Designing a minibinder against archaeal ribosomal protein eS24

The target is the small ribosomal subunit protein eS24 from Archaea.

Target sequence: MGKTVKIGEFTGEIVVDKYNPLVKRREVVIRIAHIGKSTPSRGLIRHETAKIYGVEVEKVYVREINTEYGLGVSNATIHIYDSVERAKQFEPPYVIKRNEYASQSYQLEQMMKEQGMG

Starting binder: SDQRAVRSIQRIFDTLEAKVRKLISPNNPRMLSIKARYDDAAGKLTALVDKIDAKGTATDAEMKELFALGDAVLAHRFELFFVFVAEKKRQQQ

Structure prediction before any mutation:
């Protein structure tokens, strides 16, 4: 049994959590239950994972989100680097950019909610 | 693959599309100017994603252009939001 965590409104479970010393990154899989709801966003997963592990968002990279639509479950594959410099060295540029866009879109969404724009 | 990666980037921008469009005041020329630039960048982004999706691969030049267009879309969204907030504050005074 993995550790139960919160991903926004959803319950998740950390089902893989291992450290890769060759790359100096943590490799995590979180299984997220969202029955009857849309797939959790990459930005939400990134920011909640950073919170769970107590690290800066810039060290966290969501590689893949695989959704089993019939089950309402998504598996997020996440890399958490010891440093941003390591992330730049080992993550493909499109993964880095995709996570940057996801974070900025998530931040904009939060700012809009603060202005009452639901 | 490149095809799946580029579509996932497009989808990030789709999640806020309707909310961003609600920021537009039809009576504000500055907001309309930002919207025009946003629509241009977003349209080009979609066309590029569709092109890459159809051929199954992206060249280095296409990936560079994709990132430039994504950066532009995002910048215009933030610009529109901040103009909206400034206008809202001015109307409250």
């Amino acid at each position: 049994m993995g550790k139960t965590v919160k991903i926004g409104e959803f319950t998740g479970e950390i089902v893989v959590d291992k450290y890769n010393p060759l790359v100096k990154r943590r490799e995590v899989v979180i299984r997220i239950a969202h029955i009857g709801k849309s797939t959790p966003s990459r930005g939400l997963i990134r920011h909640e994972t950073a919170k769970i592990y107590g690290v800066e968002v810039e060290k966290v990279y969501v590689r893949e989100i695989n959704t089993e639509y019939g089950l309402g479950v998504s598996n997020a594959t996440i890399h958490i680097y010891d440093s941003v410099e390591r992330a730049k060295q080992f993550e493909p540029p499109y993964v880095i950019k995709r996570n940057e866009y996801a974070s900025q879109s998530y931040q904009l969404e939060q700012m809009m909610k603060e202005q009452g724009m639901g | 693959s490149d095809q799946r990666a580029v579509r996932s980037i497009q989808r990030i921008f789709d999640t806020l599309e309707a909310k961003v469009r609600k920021l537009i005041s039809p009576n504000n020329p500055r907001m309309l100017s930002i919207k025009a630039r946003y629509d241009d960048a977003a349209g080009k982004l979609t066309a590029l994603v569709d092109k890459i999706d159809a051929k199954g691969t992206a060249t280095d030049a296409e990936m560079k252009e994709l990132f430039a267009l994504g950066d532009a879309v995002l910048a215009h969204r933030f610009e529109l939001f901040f103009v909206f907030v400034a206008e809202k504050k001015r109307q409250q005074q």

All structures and binding effects described here are inferred by computation, not observed in experiments.

1. Up, down or flat: where does predicted binding go after Lys19Ala and Gly70Thr in the binder? Far down, with no reliable pose. Lys19, on the binder's first helix, forms a salt bridge with target Glu109 and a hydrogen bond to the backbone of target Gly118, and alanine can make neither. Gly70, on the third helix, only grazes target Tyr101, and threonine adds bulk there. Either substitution could be responsible.

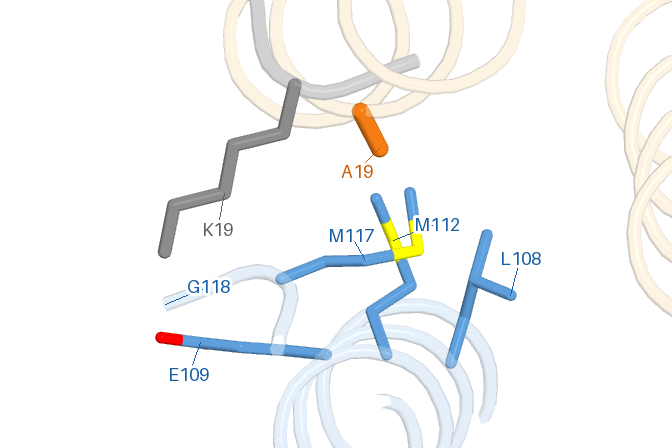
Lys19Ala is overlaid on the earlier pose near target Glu109 and Gly118, with the old side chain gray, the new one orange and target residues blue. In every panel, a dashed line is a polar contact in that particular model; the text counts only contacts that most of the models share.

2. With Ile9Arg and Phe84Trp, is the binder expected to become less sticky? Yes, much less, and its placement becomes uncertain. Ile9, on the first helix, rests against target Arg98 and Tyr101, so an arginine there might repel Arg98. Phe84, on the third helix, lies against target Met117, where tryptophan needs more room. Their effects cannot be separated.

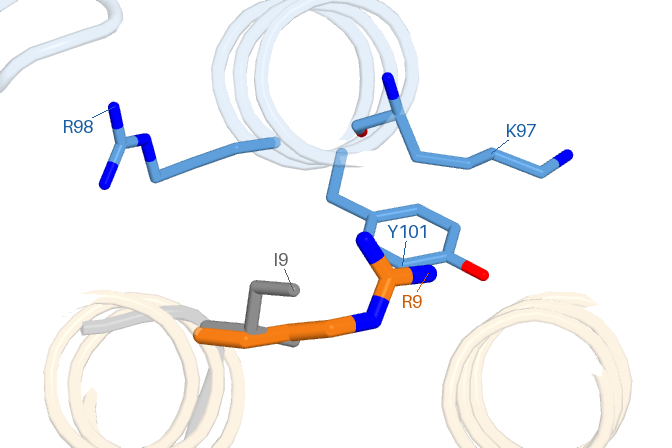
Ile9Arg is overlaid on the earlier pose near target Lys97, Arg98 and Tyr101.

3. How should the variant with Lys19Asn and Gly70Trp rank against the running best in predicted binding? Far below it, without a dependable pose. Asparagine is polar, but lacks the charge for Lys19's salt bridge to target Glu109. Tryptophan puts the largest side chain where glycine has none, plausibly crowding target Tyr101.

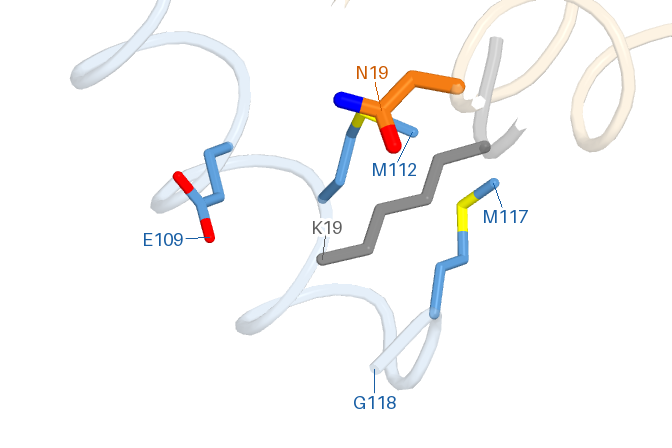
Lys19Asn is overlaid on the earlier pose near target Glu109 and Gly118.

4. Does modelled binding rise, fall or hold after Phe81Ala and Lys88Gln? It falls steeply, and no convincing complex emerges. On the third helix, Phe81 covers target Leu108, Met111, Met112 and Gln115, while Lys88 hydrogen-bonds to the backbone of Gln115. Stripping a ring from that largely hydrophobic patch looks costly, though the shorter, uncharged residue at 88 may contribute.

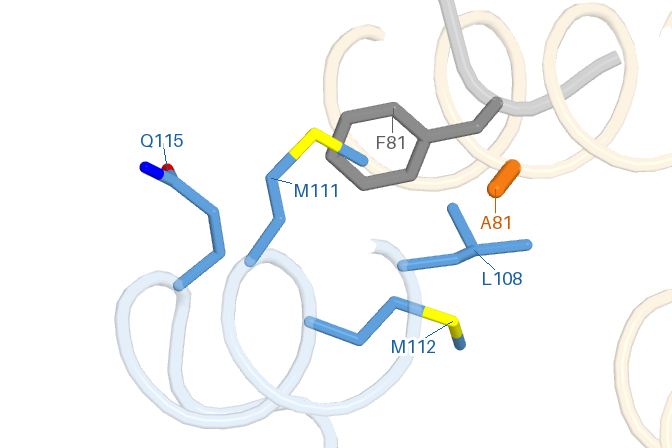
Phe81Ala is shown with target Leu108, Met111, Met112 and Gln115.

5. Do Lys19Ser and Gly70Thr loosen the binder's predicted grip? Yes, greatly, leaving its position unresolved. Serine is too short and neutral to replace lysine's pairing with target Glu109. But each substitution at 19 has come with a larger residue at 70, so the lysine's own worth is unclear.

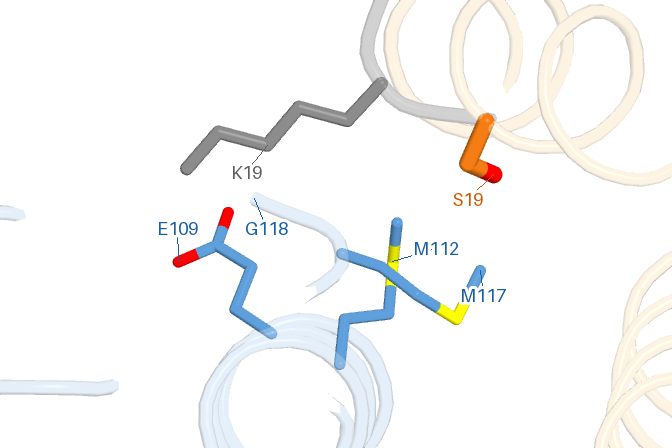
Lys19Ser is shown with target Glu109, Met112 and Gly118.

6. Where should Phe13Leu alone stand against the running best in computed binding? Far below, with no trustworthy pose. Phe13, on the first helix, leans on target Tyr101. Leucine is also hydrophobic, so the result suggests that the size or flat aromatic face of phenylalanine matters against this tyrosine.

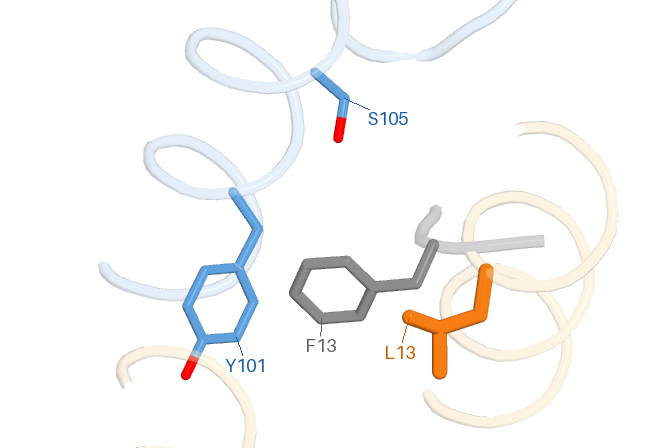
Phe13Leu is shown with target Tyr101 and Ser105.

7. Is predicted binding up, down or flat after Phe78Asn? Down. Phe78, on the third helix, packs against target Gln104 and Leu108, whereas the small, polar asparagine just brushes Gln104. Binder Leu16 also loses its hold on target Ser105, Leu108 and Glu109. Binder Lys19 gains hydrogen bonds to Ser105 and packing on Leu108, but these apparently cannot replace the lost hydrophobic cover.

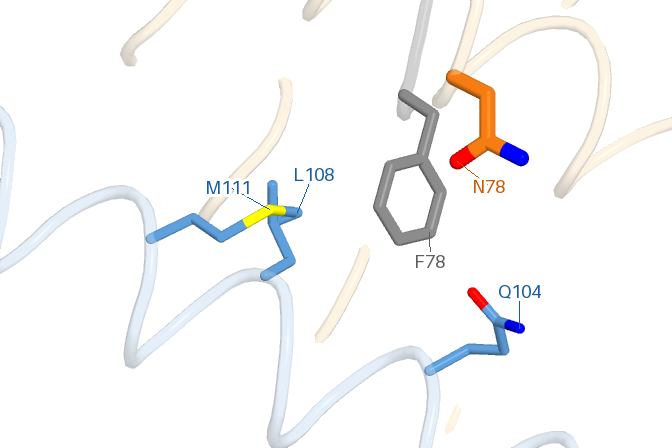
Phe78Asn is shown with target Gln104, Leu108 and Met111.

8. With Met63Leu and Asp71Tyr, is the binder predicted to cling less well? Yes, far less well, and it finds no clear pose. Both sit on the third helix. Met63 hardly reaches target Tyr94, but Asp71 forms a salt bridge with target Lys97 and hydrogen-bonds to target Tyr101. Replacing that compact acid with a bulky neutral ring is the likelier cause, though this trial does not isolate it.

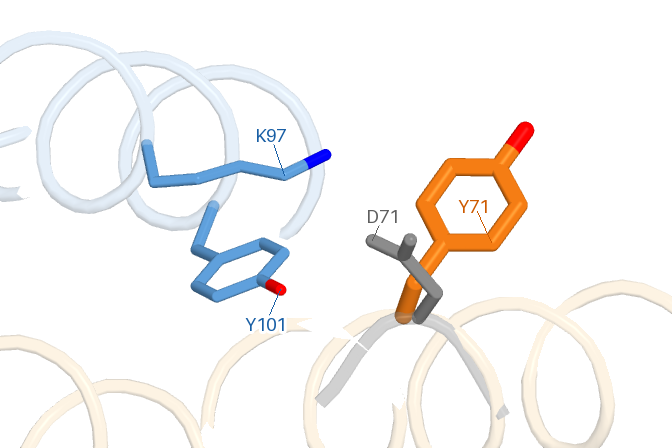
Asp71Tyr is overlaid on the earlier pose near target Lys97 and Tyr101.

9. How does Asp71Ser compare with the running best in expected binding? It ranks far below, with no reliable placement. Serine is small and can hydrogen-bond, so excess bulk is not the trouble. Like tyrosine, it lacks a negative charge, which points to the salt bridge with target Lys97 as an important anchor.

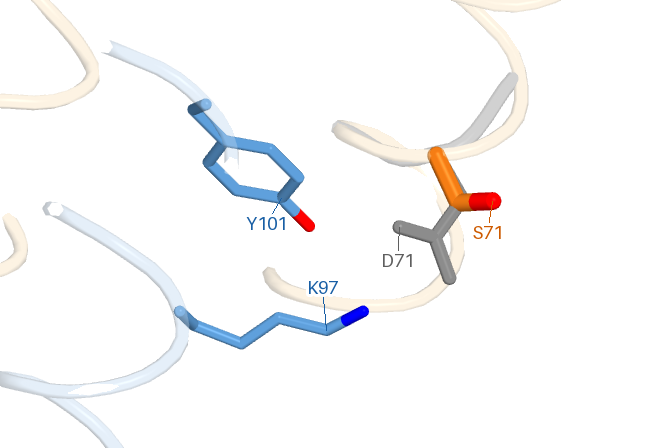
Asp71Ser is overlaid on the earlier pose near target Lys97 and Tyr101.

10. Which way, if any, does computed binding move after Ile12Thr? Sharply down. Ile12, on the first helix, nestles among target Arg98, Tyr101 and Ala102, and threonine keeps only Tyr101. Binder Lys19 also loses its hydrogen bond to the backbone of target Gly118. Threonine branches like isoleucine but is shorter and more polar, and probably underfills the site.

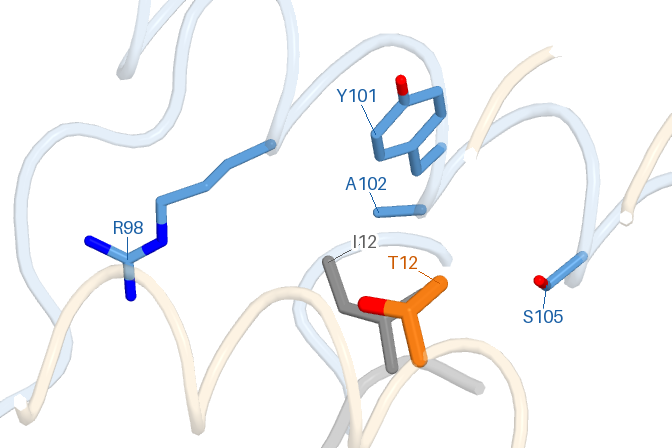
Ile12Thr is shown with target Arg98, Tyr101 and Ala102.

11. Does Gly70Thr by itself make the binder less sticky in the prediction? Yes, much less, with no credible pose. Glycine's faint contact with target Tyr101 seems to hide a need for space: lacking a side chain, it may let the third helix approach the ring closely. That fits the tryptophan result too. Since this substitution suffices for a large loss, trials 1 and 5 say little about Lys19.

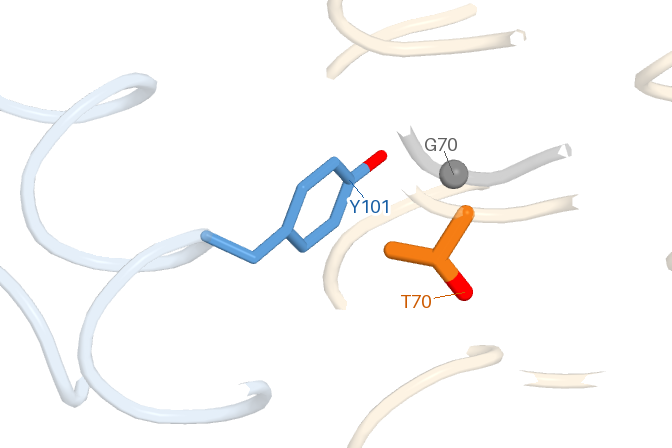
Gly70Thr is shown with target Tyr101.

12. How should Arg77Gln rank against the running best in modelled binding? Above it, so it becomes the new running best. At this third-helix position, both arginine and the shorter, neutral glutamine merely skim target Leu108. Elsewhere, binder Lys88 adds a hydrogen bond to the side chain of target Gln115, while binder Phe67 loses contact with target Pro93. These small shifts do not clearly explain the gain.

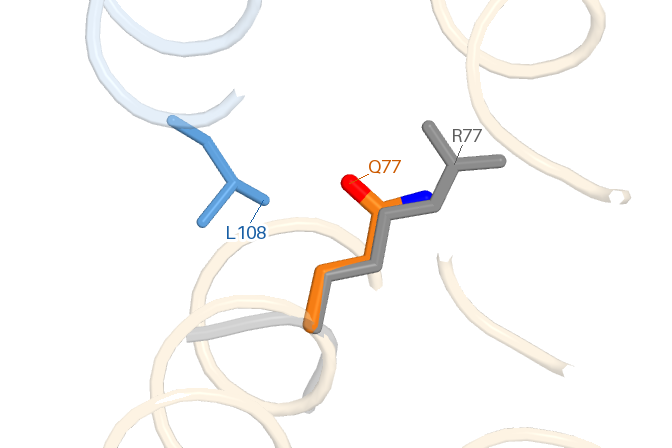
Arg77Gln is shown with target Leu108.

13. Up, down or flat for predicted binding after Phe81Tyr? Flat, so Phe81 stays. Tyrosine preserves the packing on target Leu108, Met111, Met112 and Gln115 and adds a hydrogen bond to the backbone of Met111, which binder Phe78 now also touches. The ring seems to do the work, with no evident reward for the hydroxyl.

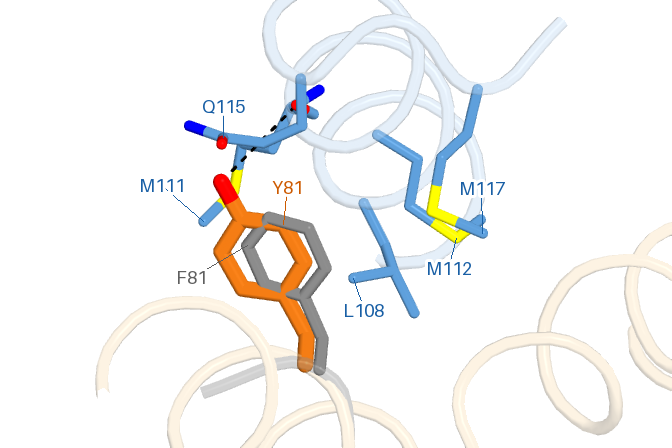
Phe81Tyr is shown with target Leu108, Met111, Met112 and Gln115.

14. With Ala42Arg and Leu74Asn, is the binder expected to become less sticky? No, it becomes stickier, and both substitutions enter the running best. Position 42, on the second helix, has no lasting target contact before or after. On the third helix, Leu74 packs against target Tyr101 and Gln104, while asparagine gives up Tyr101 but both packs against and hydrogen-bonds to Gln104. Binder Lys19 gains target Met112, Phe67 regains Pro93, and Leu16 loses Leu108. Matching amide with amide is a plausible benefit, but neither substitution is tested alone.

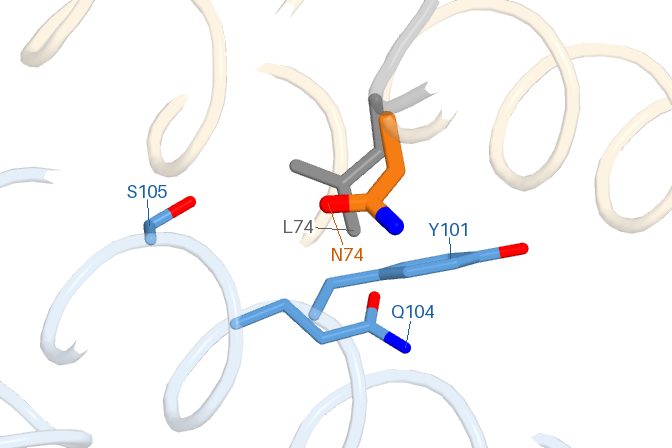
Leu74Asn is shown with target Tyr101, Gln104 and Ser105.

15. Where does the variant with Gln77Glu and Lys88Thr rank against the running best in predicted binding? Far below, and it docks in a different pose. Glutamate adds a negative charge and loses the light touch on target Leu108. Threonine, much shorter than lysine, loses the hydrogen bonds to the backbone and side chain of target Gln115. Those bonds may help position the third helix, but either substitution could drive the shift.

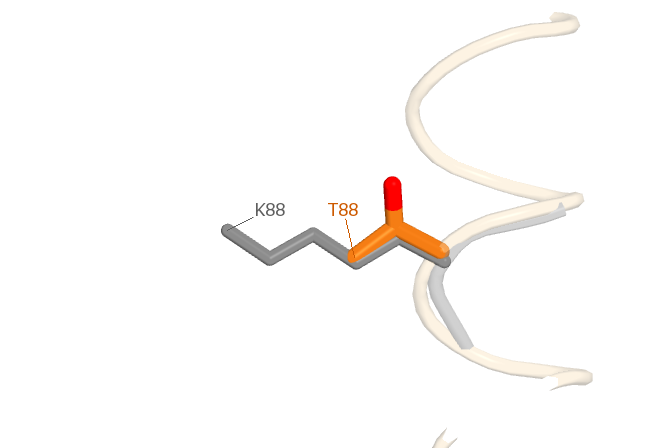
Lys88Thr is shown with the old binder laid onto the new pose, with no target residue close enough to draw.

16. Does expected binding rise, fall or hold after Ile12Met and Phe67Lys? It falls. Methionine keeps target Tyr101 and Ala102 but loses Arg98, as does binder Ser8, whose hydrogen bond to it disappears. Phe67, on the third helix, lies across target Pro93, Tyr94 and Lys97. Lysine retains the backbone hydrogen bond to Tyr101, but packs only on Lys97, bringing like charges together. Poorer packing and repulsion may both contribute.

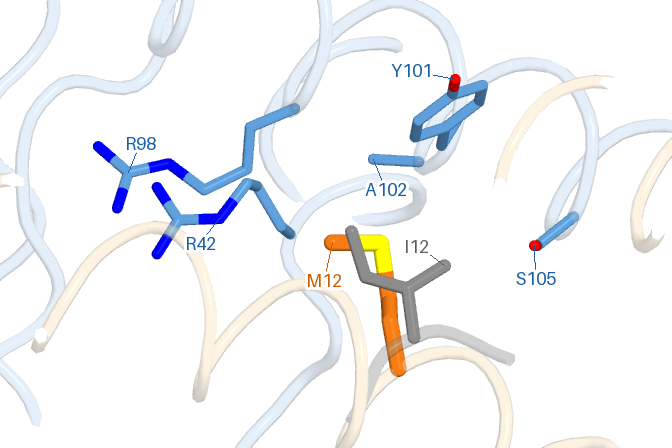
Ile12Met is shown with target Arg98, Tyr101 and Ala102.

17. Does Phe84Met weaken the binder's computed hold? No, it holds about equally well, and Phe84 is retained. Methionine keeps the contact with target Met117 and also reaches target Gln115. A flexible hydrophobic chain apparently serves as well as a ring at this end of the interface.

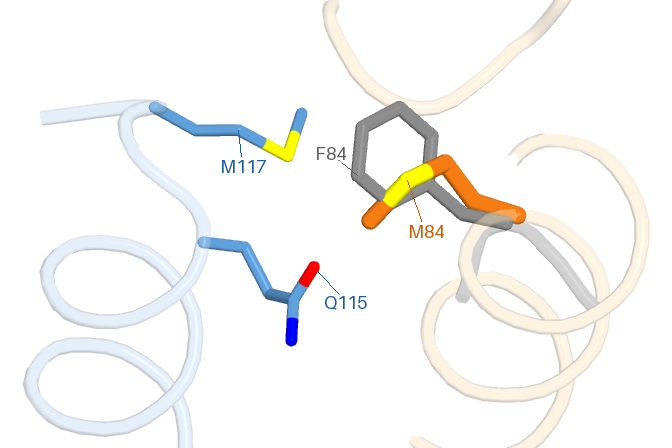
Phe84Met is shown with target Gln115 and Met117.

18. How should Phe13Met with Lys22Met rank against the running best in modelled binding? Below it. Met13 still packs on target Tyr101, and binder Leu16 recovers target Leu108. Farther along the first helix, Lys22's marginal contact with target Met117 vanishes with methionine. Together with Phe13Leu, this suggests that a ring suits position 13, although the change at 22 may share the cost.

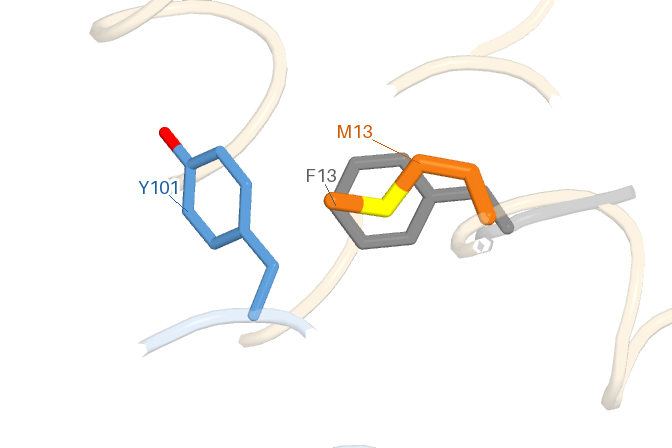
Phe13Met is shown with target Tyr101.

19. Is predicted binding up, down or flat after Ile9Tyr and Leu16Ser? Far down. Tyrosine keeps isoleucine's contacts with target Arg98 and Tyr101, adds Tyr94 and Lys97, and hydrogen-bonds to the backbone of Tyr94. Leu16, on the first helix, packs against target Ser105 and Glu109, whereas serine scarcely reaches Ser105, and binder Lys19 now packs on Glu109. Losing the leucine may outweigh the additions, or the tyrosine may itself fit poorly.

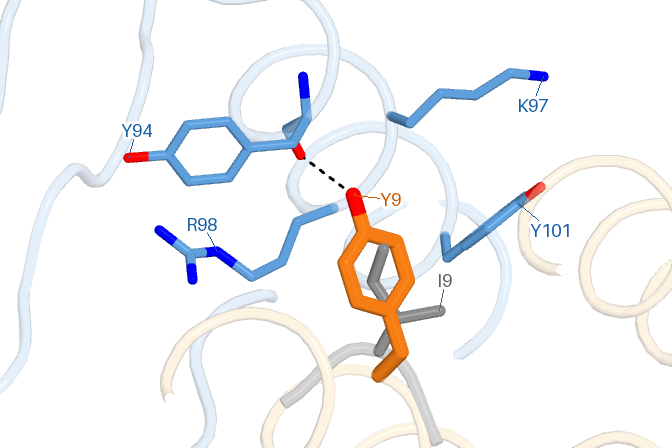
Ile9Tyr is shown with target Tyr94, Lys97, Arg98 and Tyr101.

The best design overall comes from trial 14 and carries Ala42Arg, Leu74Asn and Arg77Gln. It is predicted to bind far better than the starting binder, with a confidently modelled interface.

Final binder: SDQRAVRSIQRIFDTLEAKVRKLISPNNPRMLSIKARYDDARGKLTALVDKIDAKGTATDAEMKELFALGDAVNAHQFELFFVFVAEKKRQQQ

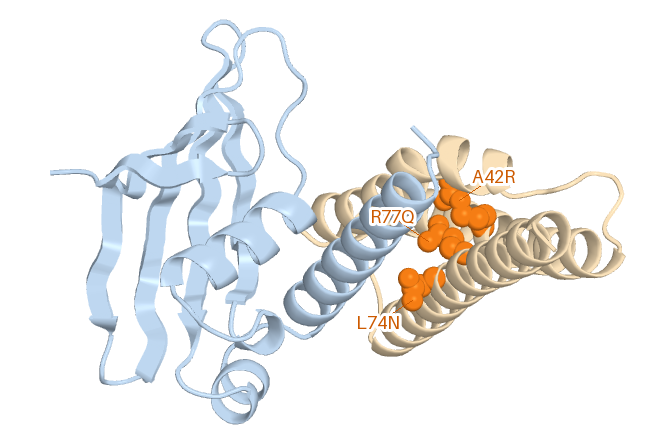
The final complex has the target in pale blue, the binder in pale orange and the side chains that differ from the start as orange spheres.

The predictions favor a binder whose first and third helices close around target Tyr101. Single substitutions support isoleucine at binder position 12, phenylalanine at 13, glycine at 70 and aspartate at 71, opposite target Lys97. Farther along, they favor a ring at 78 over target Leu108 and neutral glutamine over arginine at 77. Either phenylalanine or tyrosine suits 81, against target Met111 and Met112, and either phenylalanine or methionine suits 84, against Met117.

Paired substitutions give more tentative support to hydrophobic Ile9, Leu16 and Phe67, to Asn74 facing target Gln104, and to Lys88 reaching target Gln115. The separate contributions of binder Lys19 and Arg42 remain unknown. The predictions argue against adding bulk at 70, removing the charge at 71, or shrinking the buried hydrophobic side chains, and probably against placing positive charges beside target Lys97 and Arg98.